# Side-chain swaps in a nanobody against a bacterial cold shock-like protein

The target, a bacterial cold shock-like protein: MLDVLTKQTKSNHMMTGTIKTLTDKGYGFIAREGEAKDLFFHSKELVDVTFEELKIGDVVSFELVQSEKGPAATQVSRA

The starting nanobody (both chains numbered sequentially): QVQLQESGGGSVQAGGSLKLSCAASGRTSSINTMGWFRQAPGQDREFVATITRSGSTDYADSVKGRFTISRDNAKNTGYLQMNSLKPEDTAVYYCAANENDVGGYWEYYDYWGQGTQVTVSS

The two are predicted to dock like this:
Amino acid sequence: MLDVLTKQTKSNHMMTGTIKTLTDKGYGFIAREGEAKDLFFHSKELVDVTFEELKIGDVVSFELVQSEKGPAATQVSRA
Amino acid sequence: QVQLQESGGGSVQAGGSLKLSCAASGRTSSINTMGWFRQAPGQDREFVATITRSGSTDYADSVKGRFTISRDNAKNTGYLQMNSLKPEDTAVYYCAANENDVGGYWEYYDYWGQGTQVTVSS
Repeated sequence: MLDVLTKQTKSNHMMTGTIKTLTDKGYGFIAREGEAKDLFFHSKELVDVTFEELKIGDVVSFELVQSEKGPAATQVSRA
Repeated sequence: QVQLQESGGGSVQAGGSLKLSCAASGRTSSINTMGWFRQAPGQDREFVATITRSGSTDYADSVKGRFTISRDNAKNTGYLQMNSLKPEDTAVYYCAANENDVGGYWEYYDYWGQGTQVTVSS
């Protein structure tokens, strides 16, 4: 089906990383293997876990989104 | 607390250049990232450029190659050199600062200047 091409326009597969930073402002950062910059996420993107339950070092699964504001994680859950 | 003061705005013909400055004062040791954002009438606030304390930079695609962000950490001042200006660059330009590098996600910056008008006429 031609819809497969549309599905691949952004990084649309789940990736993994580790929680590096959790702020008390409701956002944090995910470290990824081989990436120099940590990836921003907001607590509203969490699924099946609350921000209060996350700890630095937790392994998470997420989808990378690229926007005019820059990269961020969405669909963030424990792996 | 941190206060930010922009300067250097004004009017220029298309193809011209301007240099904006953003002087930070107060508890500036907490600032990692300084950034420039802009807002034209009837439009959402738009990311322009960011620079971290270590000198790492990022730019919106619409300004790459024309704008250069820099900072002087000793003076707690950020700069935006704007070359090859176009009418679509007309906007109020805002300086912003944050403890963490939140990129172009303007809603998460803690500190903001009052804005400086840039007008580019054809």

None of these binders was made or tested, so every structure and outcome is a computed prediction.

## Gly104 to Pro, Tyr105 to Phe

Swapping Gly104 to Pro and Tyr105 to Phe, both in the binder's CDR3, appeared to compromise predicted binding severely. Gly104 had shared a backbone hydrogen bond with the target's Lys69, while Tyr105 had hydrogen-bonded to Ser67 and the Gly70 backbone. Proline lacks a backbone NH and phenylalanine a hydroxyl, so either could explain why no reliable pose emerged.

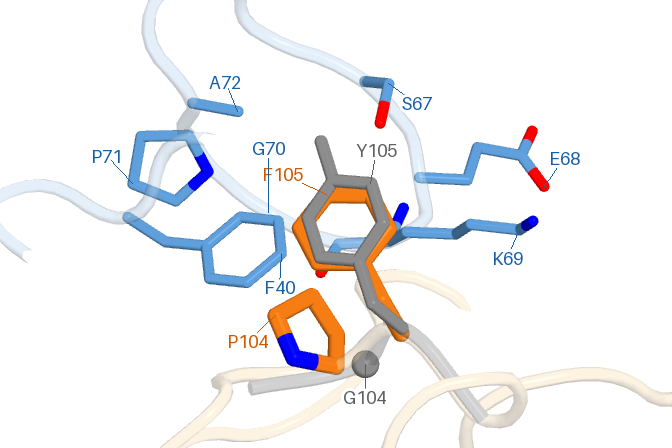
Gly104 to Pro and Tyr105 to Phe, overlaid on the earlier pose near target Phe40 and Ser67 through Ala72, with old side chains gray, new ones orange and target residues blue. The close-ups each come from a single predicted structure, whose polar contacts are dashed; the text follows the consensus of the predictions, so the two can differ.

## Tyr105 to Gln, Tyr108 to Ala

With CDR3's Tyr105 swapped to Gln and Tyr108 to Ala, the predicted grip was looser. Tyr105 had rested against the target's Phe40, Lys69, Gly70 and Ala72, and Tyr108 against Tyr27, Phe40 and His42. Removing both rings probably left too much aromatic surface uncovered, and the variant's placement was uncertain.

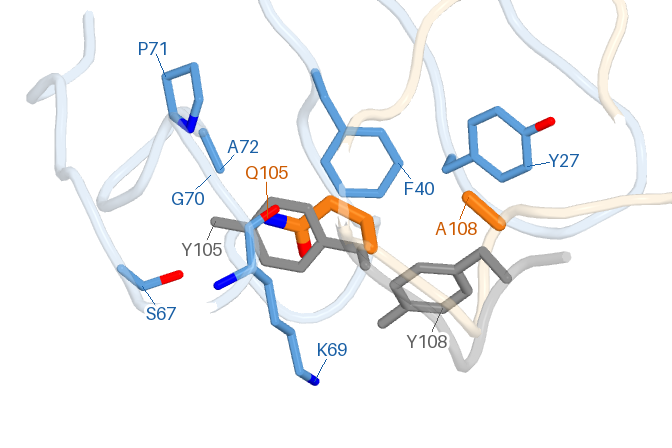
Tyr105 to Gln and Tyr108 to Ala, with target Tyr27, Phe40 and Lys69.

## Gly104 to Gln, Tyr108 to Gln

After Gly104 to Gln and Tyr108 to Gln, modelled binding fell sharply, with no dependable pose. A side chain at 104 may crowd the backbone contact with target Lys69, and glutamine at 108 offers no ring to the target's aromatics.

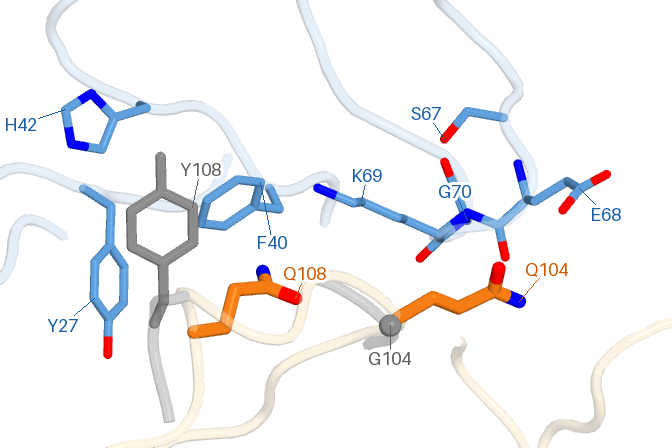
Gly104 to Gln and Tyr108 to Gln, overlaid on the earlier pose near target Tyr27, Phe40, His42 and Lys69.

## Tyr105 to Ser, Glu107 to Tyr

Tyr105 to Ser with Glu107 to Tyr, also in CDR3, greatly destabilized the predicted complex. Glu107 had formed a salt bridge with target Lys69, which tyrosine cannot do, and serine is probably too short to cover Phe40. The binder found no convincing position.

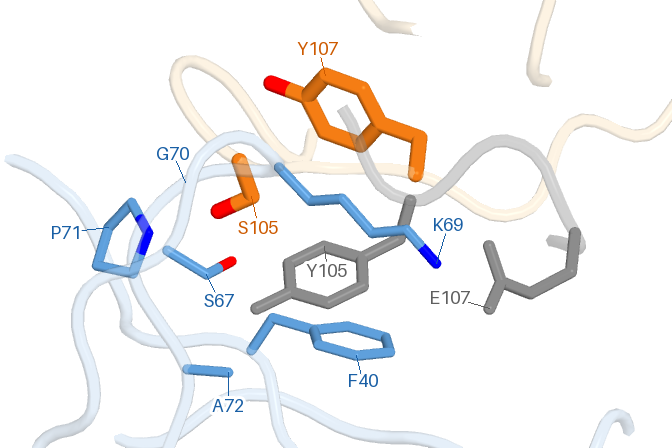
Tyr105 to Ser and Glu107 to Tyr, overlaid on the earlier pose near target Phe40 and Lys69.

## Tyr105 to Asn, Trp106 to Glu

Introduced into the starting design, Tyr105 to Asn and Trp106 to Glu produced a large predicted loss. CDR3's Trp106 had only grazed target Lys69. Glutamate might suit a lysine, but removing two neighboring rings may have cost more, though the pose was too uncertain to tell.

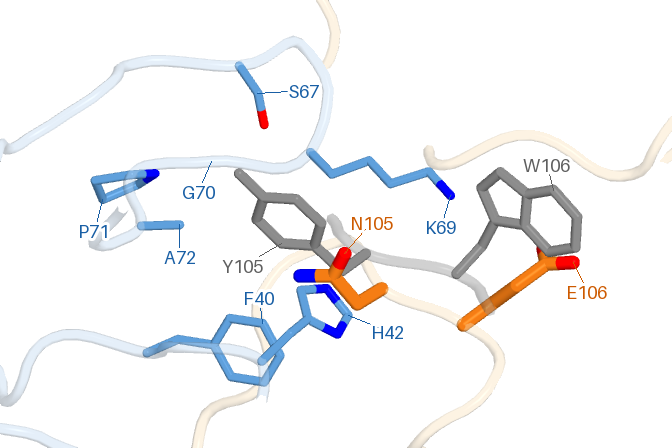
Tyr105 to Asn and Trp106 to Glu, with target Phe40, His42 and Lys69.

## Thr33 to Val, Trp106 to Tyr

Thr33 to Val in CDR1, with Trp106 to Tyr, was a predicted improvement. Tyr106 settled against target Lys69, perhaps because the smaller ring fits better along the lysine's hydrocarbon stem. Position 33 made no lasting target contact either way. The binder also lost Asp101's salt bridge to Lys37 and Tyr105's hydrogen bond to Ser67, so contacts only partly explain the gain. This variant became the template for further swaps.

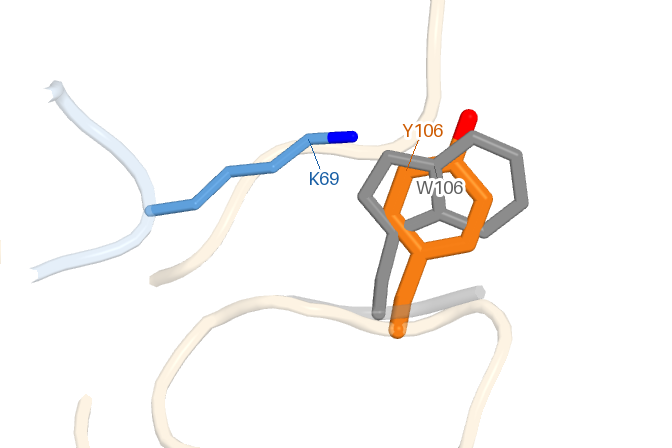
Trp106 to Tyr beside target Lys69.

## Val33 to Ile, Asn100 to Tyr

Val33 to Ile and CDR3's Asn100 to Tyr appeared to boost modelled binding. Asn100 had touched the target's Tyr27 and Phe29, and the larger tyrosine kept both while reaching Thr21 and Thr23. Broader coverage of these strands is the likely reason, although Ile33, still without steady target contact, could have helped indirectly. Both swaps joined the template.

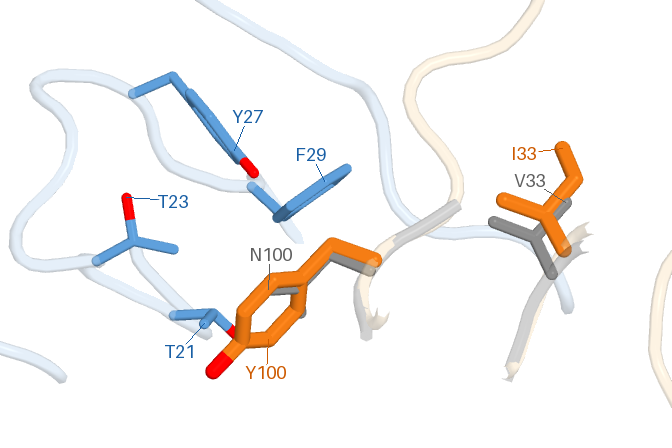
Asn100 to Tyr and Val33 to Ile, with target Thr21, Thr23, Tyr27 and Phe29.

## Gly104 to Ser, Glu107 to Ile

The Gly104 to Ser, Glu107 to Ile variant had a far looser predicted grip than the template and no trustworthy pose. Both positions had held target Lys69. Isoleucine cannot pair with its charge, and even serine may disturb a loop shape that glycine allows.

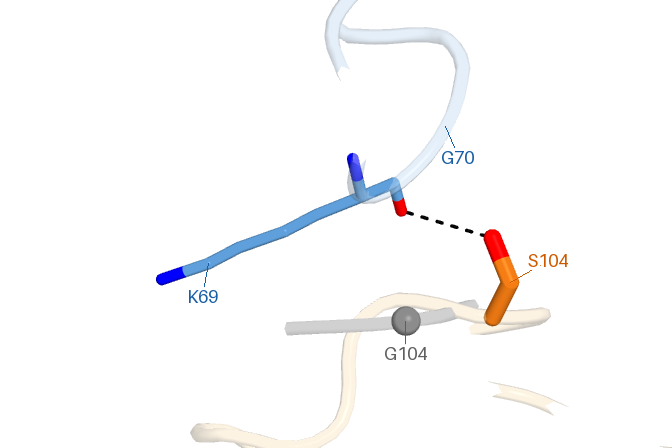
Gly104 to Ser near target Lys69 and Gly70.

## Val102 to Ala, Asp110 to Trp

Following Val102 to Ala and Asp110 to Trp in CDR3, computed binding dropped steeply and the pose became unclear. Val102 had nestled against target Tyr27 and Phe40, and Asp110 had paired with Lys25. The variant gave up both hydrophobic bulk and a complementary charge, and either might have mattered.

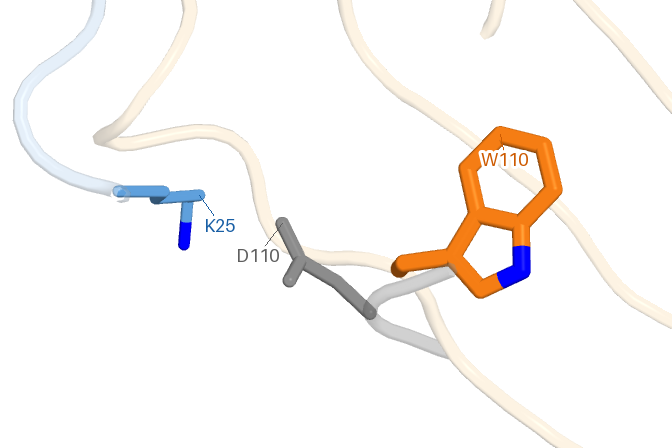
Asp110 to Trp, overlaid on the earlier pose beside target Lys25.

## Val102 to Leu, Tyr105 to Gln

Val102 to Leu with Tyr105 to Gln stabilized the predicted complex, and both were carried forward. Leucine kept valine's contacts with target Tyr27 and Phe40, possibly filling the space better. Gln105 still lay against Phe40 but gave up tyrosine's packing with Lys69 and Ala72, and its hydrogen bond went to the backbone of Lys69 rather than Gly70.

A ring at 105 was evidently dispensable here. That hints that Ala108 drove the earlier loss alongside Gln105, though the template had since changed.

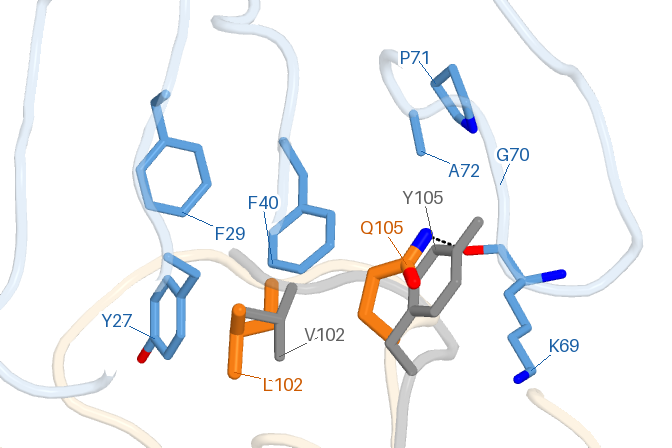
Val102 to Leu and Tyr105 to Gln, with target Tyr27, Phe29, Phe40 and Lys69.

## Tyr100 to Ile, Tyr108 to His

Placed in the template, Tyr100 to Ile and Tyr108 to His produced a steep loss in predicted binding, leaving the pose unresolved. Both tyrosines had leaned on target Tyr27. Isoleucine probably cannot span Thr21 to Phe29, and histidine brings a smaller, more polar ring to Phe40.

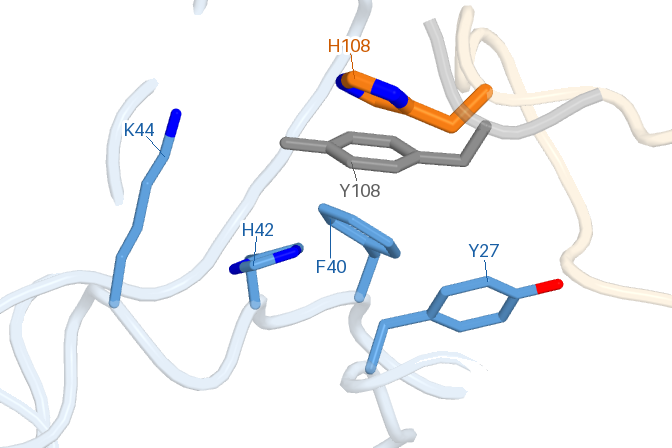
Tyr108 to His, overlaid on the earlier pose near target Tyr27, Phe40, His42 and Lys44.

## Gln105 to Asn, Asp110 to Gln

Gln105 to Asn with Asp110 to Gln was a major predicted setback. Asparagine, one carbon shorter, still met target Phe40 but lost the hydrogen bond to the Lys69 backbone. Neutral Gln110 merely brushed Lys25, where aspartate had made a salt bridge. These two polar links probably depend on reach and charge, respectively.

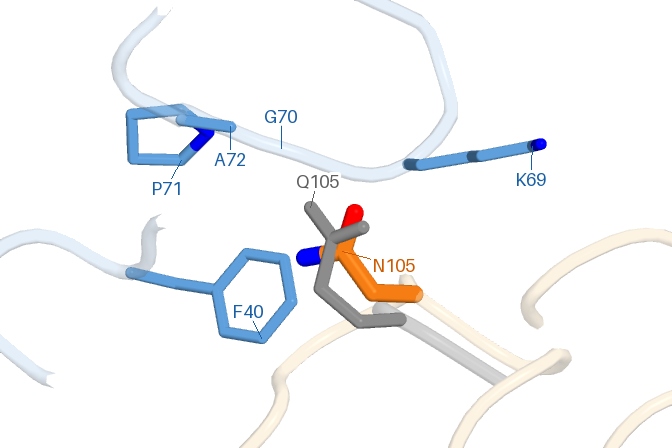
Gln105 to Asn, with target Phe40 and Lys69 through Ala72.

## Tyr100 to Lys, Leu102 to Ile

Tyr100 to Lys and Leu102 to Ile appeared to weaken modelled binding badly. Lys100 traded tyrosine's packing for a salt bridge with target Asp38, but sat close to the similarly charged Lys20. Ile102 touched Phe29 instead of Tyr27 and Phe40. The new ion pair apparently could not repay the lost packing and likely repulsion.

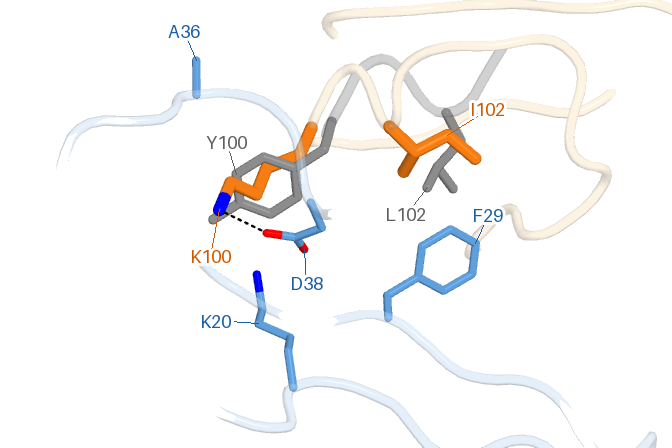
Tyr100 to Lys and Leu102 to Ile, with the old binder overlaid on the new pose near target Lys20, Phe29 and Asp38.

## Glu107 to Asp, Tyr108 to Thr

With Glu107 to Asp and Tyr108 to Thr, the expected grip was much looser. Asp107 preserved the salt bridge to target Lys69. Thr108 still touched Tyr27 and Phe40 but no longer His42, and the binder shifted position. The missing ring is the more obvious suspect, although the shorter acid may have contributed.

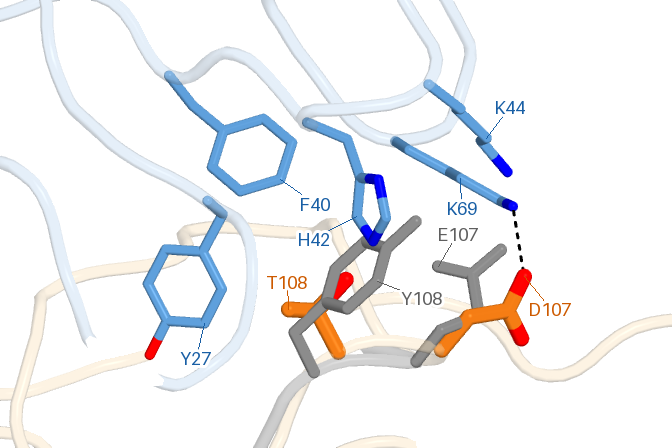
Glu107 to Asp and Tyr108 to Thr, with target Tyr27, Phe40, His42 and Lys69.

## Asp58 to Glu, Leu102 to Glu

After Asp58 to Glu in CDR2 and Leu102 to Glu, predicted binding was greatly reduced and no clear pose remained. Asp58 had only skimmed target Lys37, and its swap conserved the charge. Putting a carboxylate where leucine had met Tyr27 and Phe40 seems the likelier cause, since burying a charge is costly.

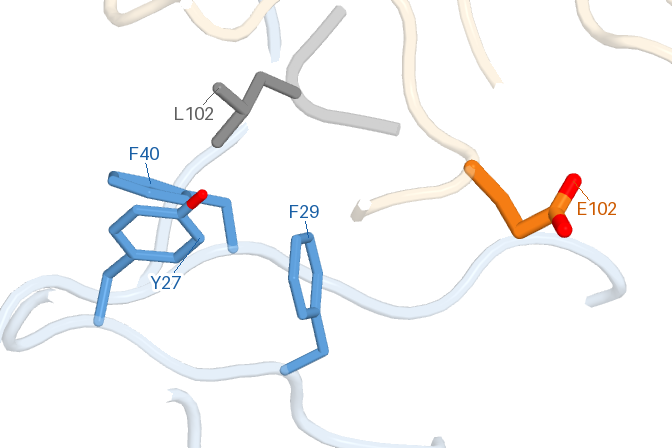
Leu102 to Glu, overlaid on the earlier pose near target Tyr27, Phe29 and Phe40.

## Gly104 to Tyr, Asp110 to Ser

Gly104 to Tyr with Asp110 to Ser strongly destabilized the modelled complex, which could not be placed reliably. A bulky ring may have disrupted the backbone bond to target Lys69, while serine left Lys25 without its acidic partner.

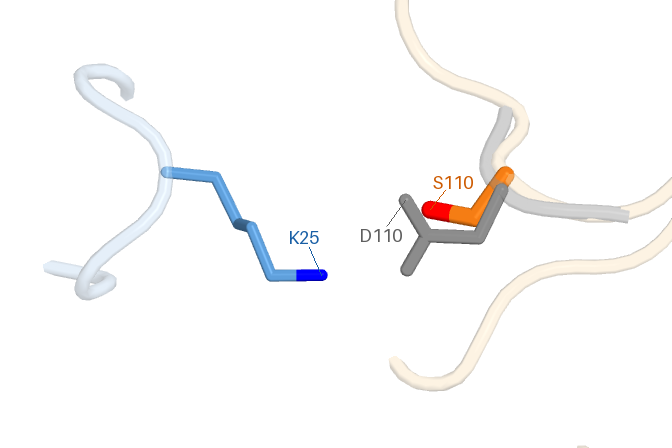
Asp110 to Ser, overlaid on the earlier pose beside target Lys25.

## Tyr100 to Leu, Gly104 to Gln

Added to the template, Tyr100 to Leu and Gly104 to Gln caused a large predicted loss, with no settled pose. Leucine lacks the broad face tyrosine had laid across the target's strands, and glutamine again displaced the glycine beside Lys69. Their effects could not be separated.

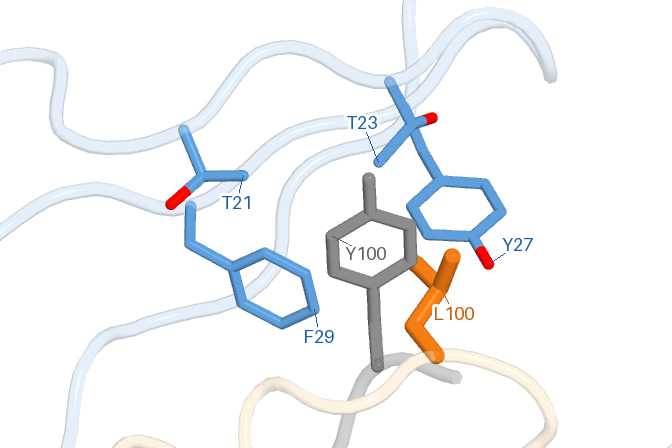
Tyr100 to Leu, with target Thr21, Thr23, Tyr27 and Phe29.

## Gly104 to Thr, Glu107 to Leu

Gly104 to Thr with Glu107 to Leu was a severe setback in the predictions, and the pose was doubtful. Both links to target Lys69 were presumably at risk, as branched threonine restricts the backbone and leucine cannot form a salt bridge.

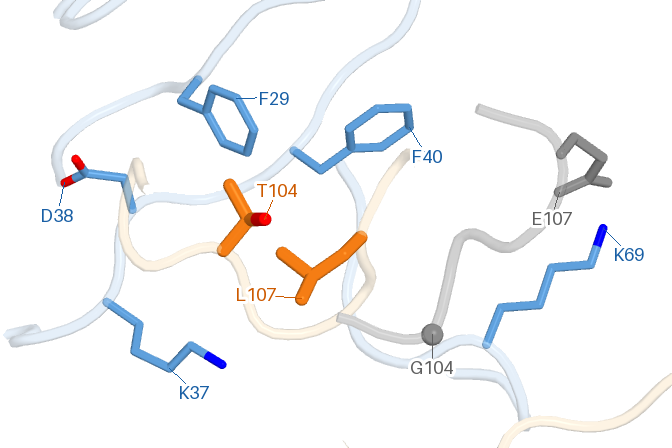
Gly104 to Thr and Glu107 to Leu, overlaid on the earlier pose near target Lys37, Phe40 and Lys69.

## Gly104 to His, Glu107 to Asp

Gly104 to His and Glu107 to Asp appeared to compromise computed binding heavily. His104 pressed against target Lys69 and Gly70, Gln105 gained packing with Lys69, and Asp107 kept the salt bridge. However, the backbone hydrogen bond at 104 disappeared, suggesting that extra contact was a poor substitute for it.

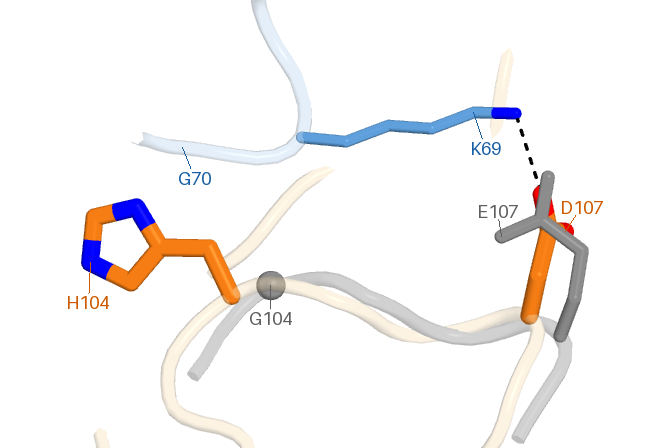
Gly104 to His and Glu107 to Asp, with target Lys69 and Gly70.

## The final design

The best design carried Thr33 to Ile, Asn100 to Tyr, Val102 to Leu, Tyr105 to Gln and Trp106 to Tyr. It was predicted to bind far better than the start, with a confidently modelled interface.

Its sequence: QVQLQESGGGSVQAGGSLKLSCAASGRTSSINIMGWFRQAPGQDREFVATITRSGSTDYADSVKGRFTISRDNAKNTGYLQMNSLKPEDTAVYYCAANEYDLGGQYEYYDYWGQGTQVTVSS

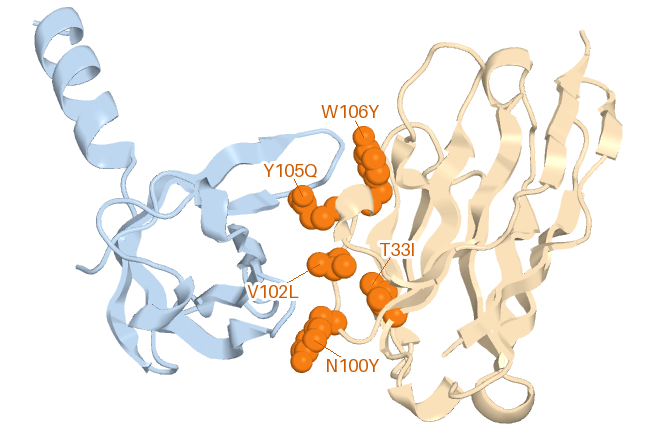
The final complex, with the target pale blue, the binder pale orange and side chains that differ from the start as orange spheres.

## What this target wants

The predictions favored a CDR3 that covers the target's aromatic patch of Tyr27, Phe29 and Phe40. That meant tyrosines at binder positions 100 and 108, leucine at 102, and Asn98 hydrogen-bonding to Tyr27.

Around target Lys69, they favored Gly104 and Gln105 for hydrogen bonds to its backbone, Tyr106 for packing and Glu107 for a salt bridge. Two more binder acids, Asp101 and Asp110, paired with target Lys37 and Lys25 in the final model.

Swaps always came in pairs, so individual preferences remain inferences. Still, the predictions argued against any side chain at 104, replacing the tyrosines at 100 or 108, shrinking or charging 102, shortening Gln105, and altering the acids at 107 or 110.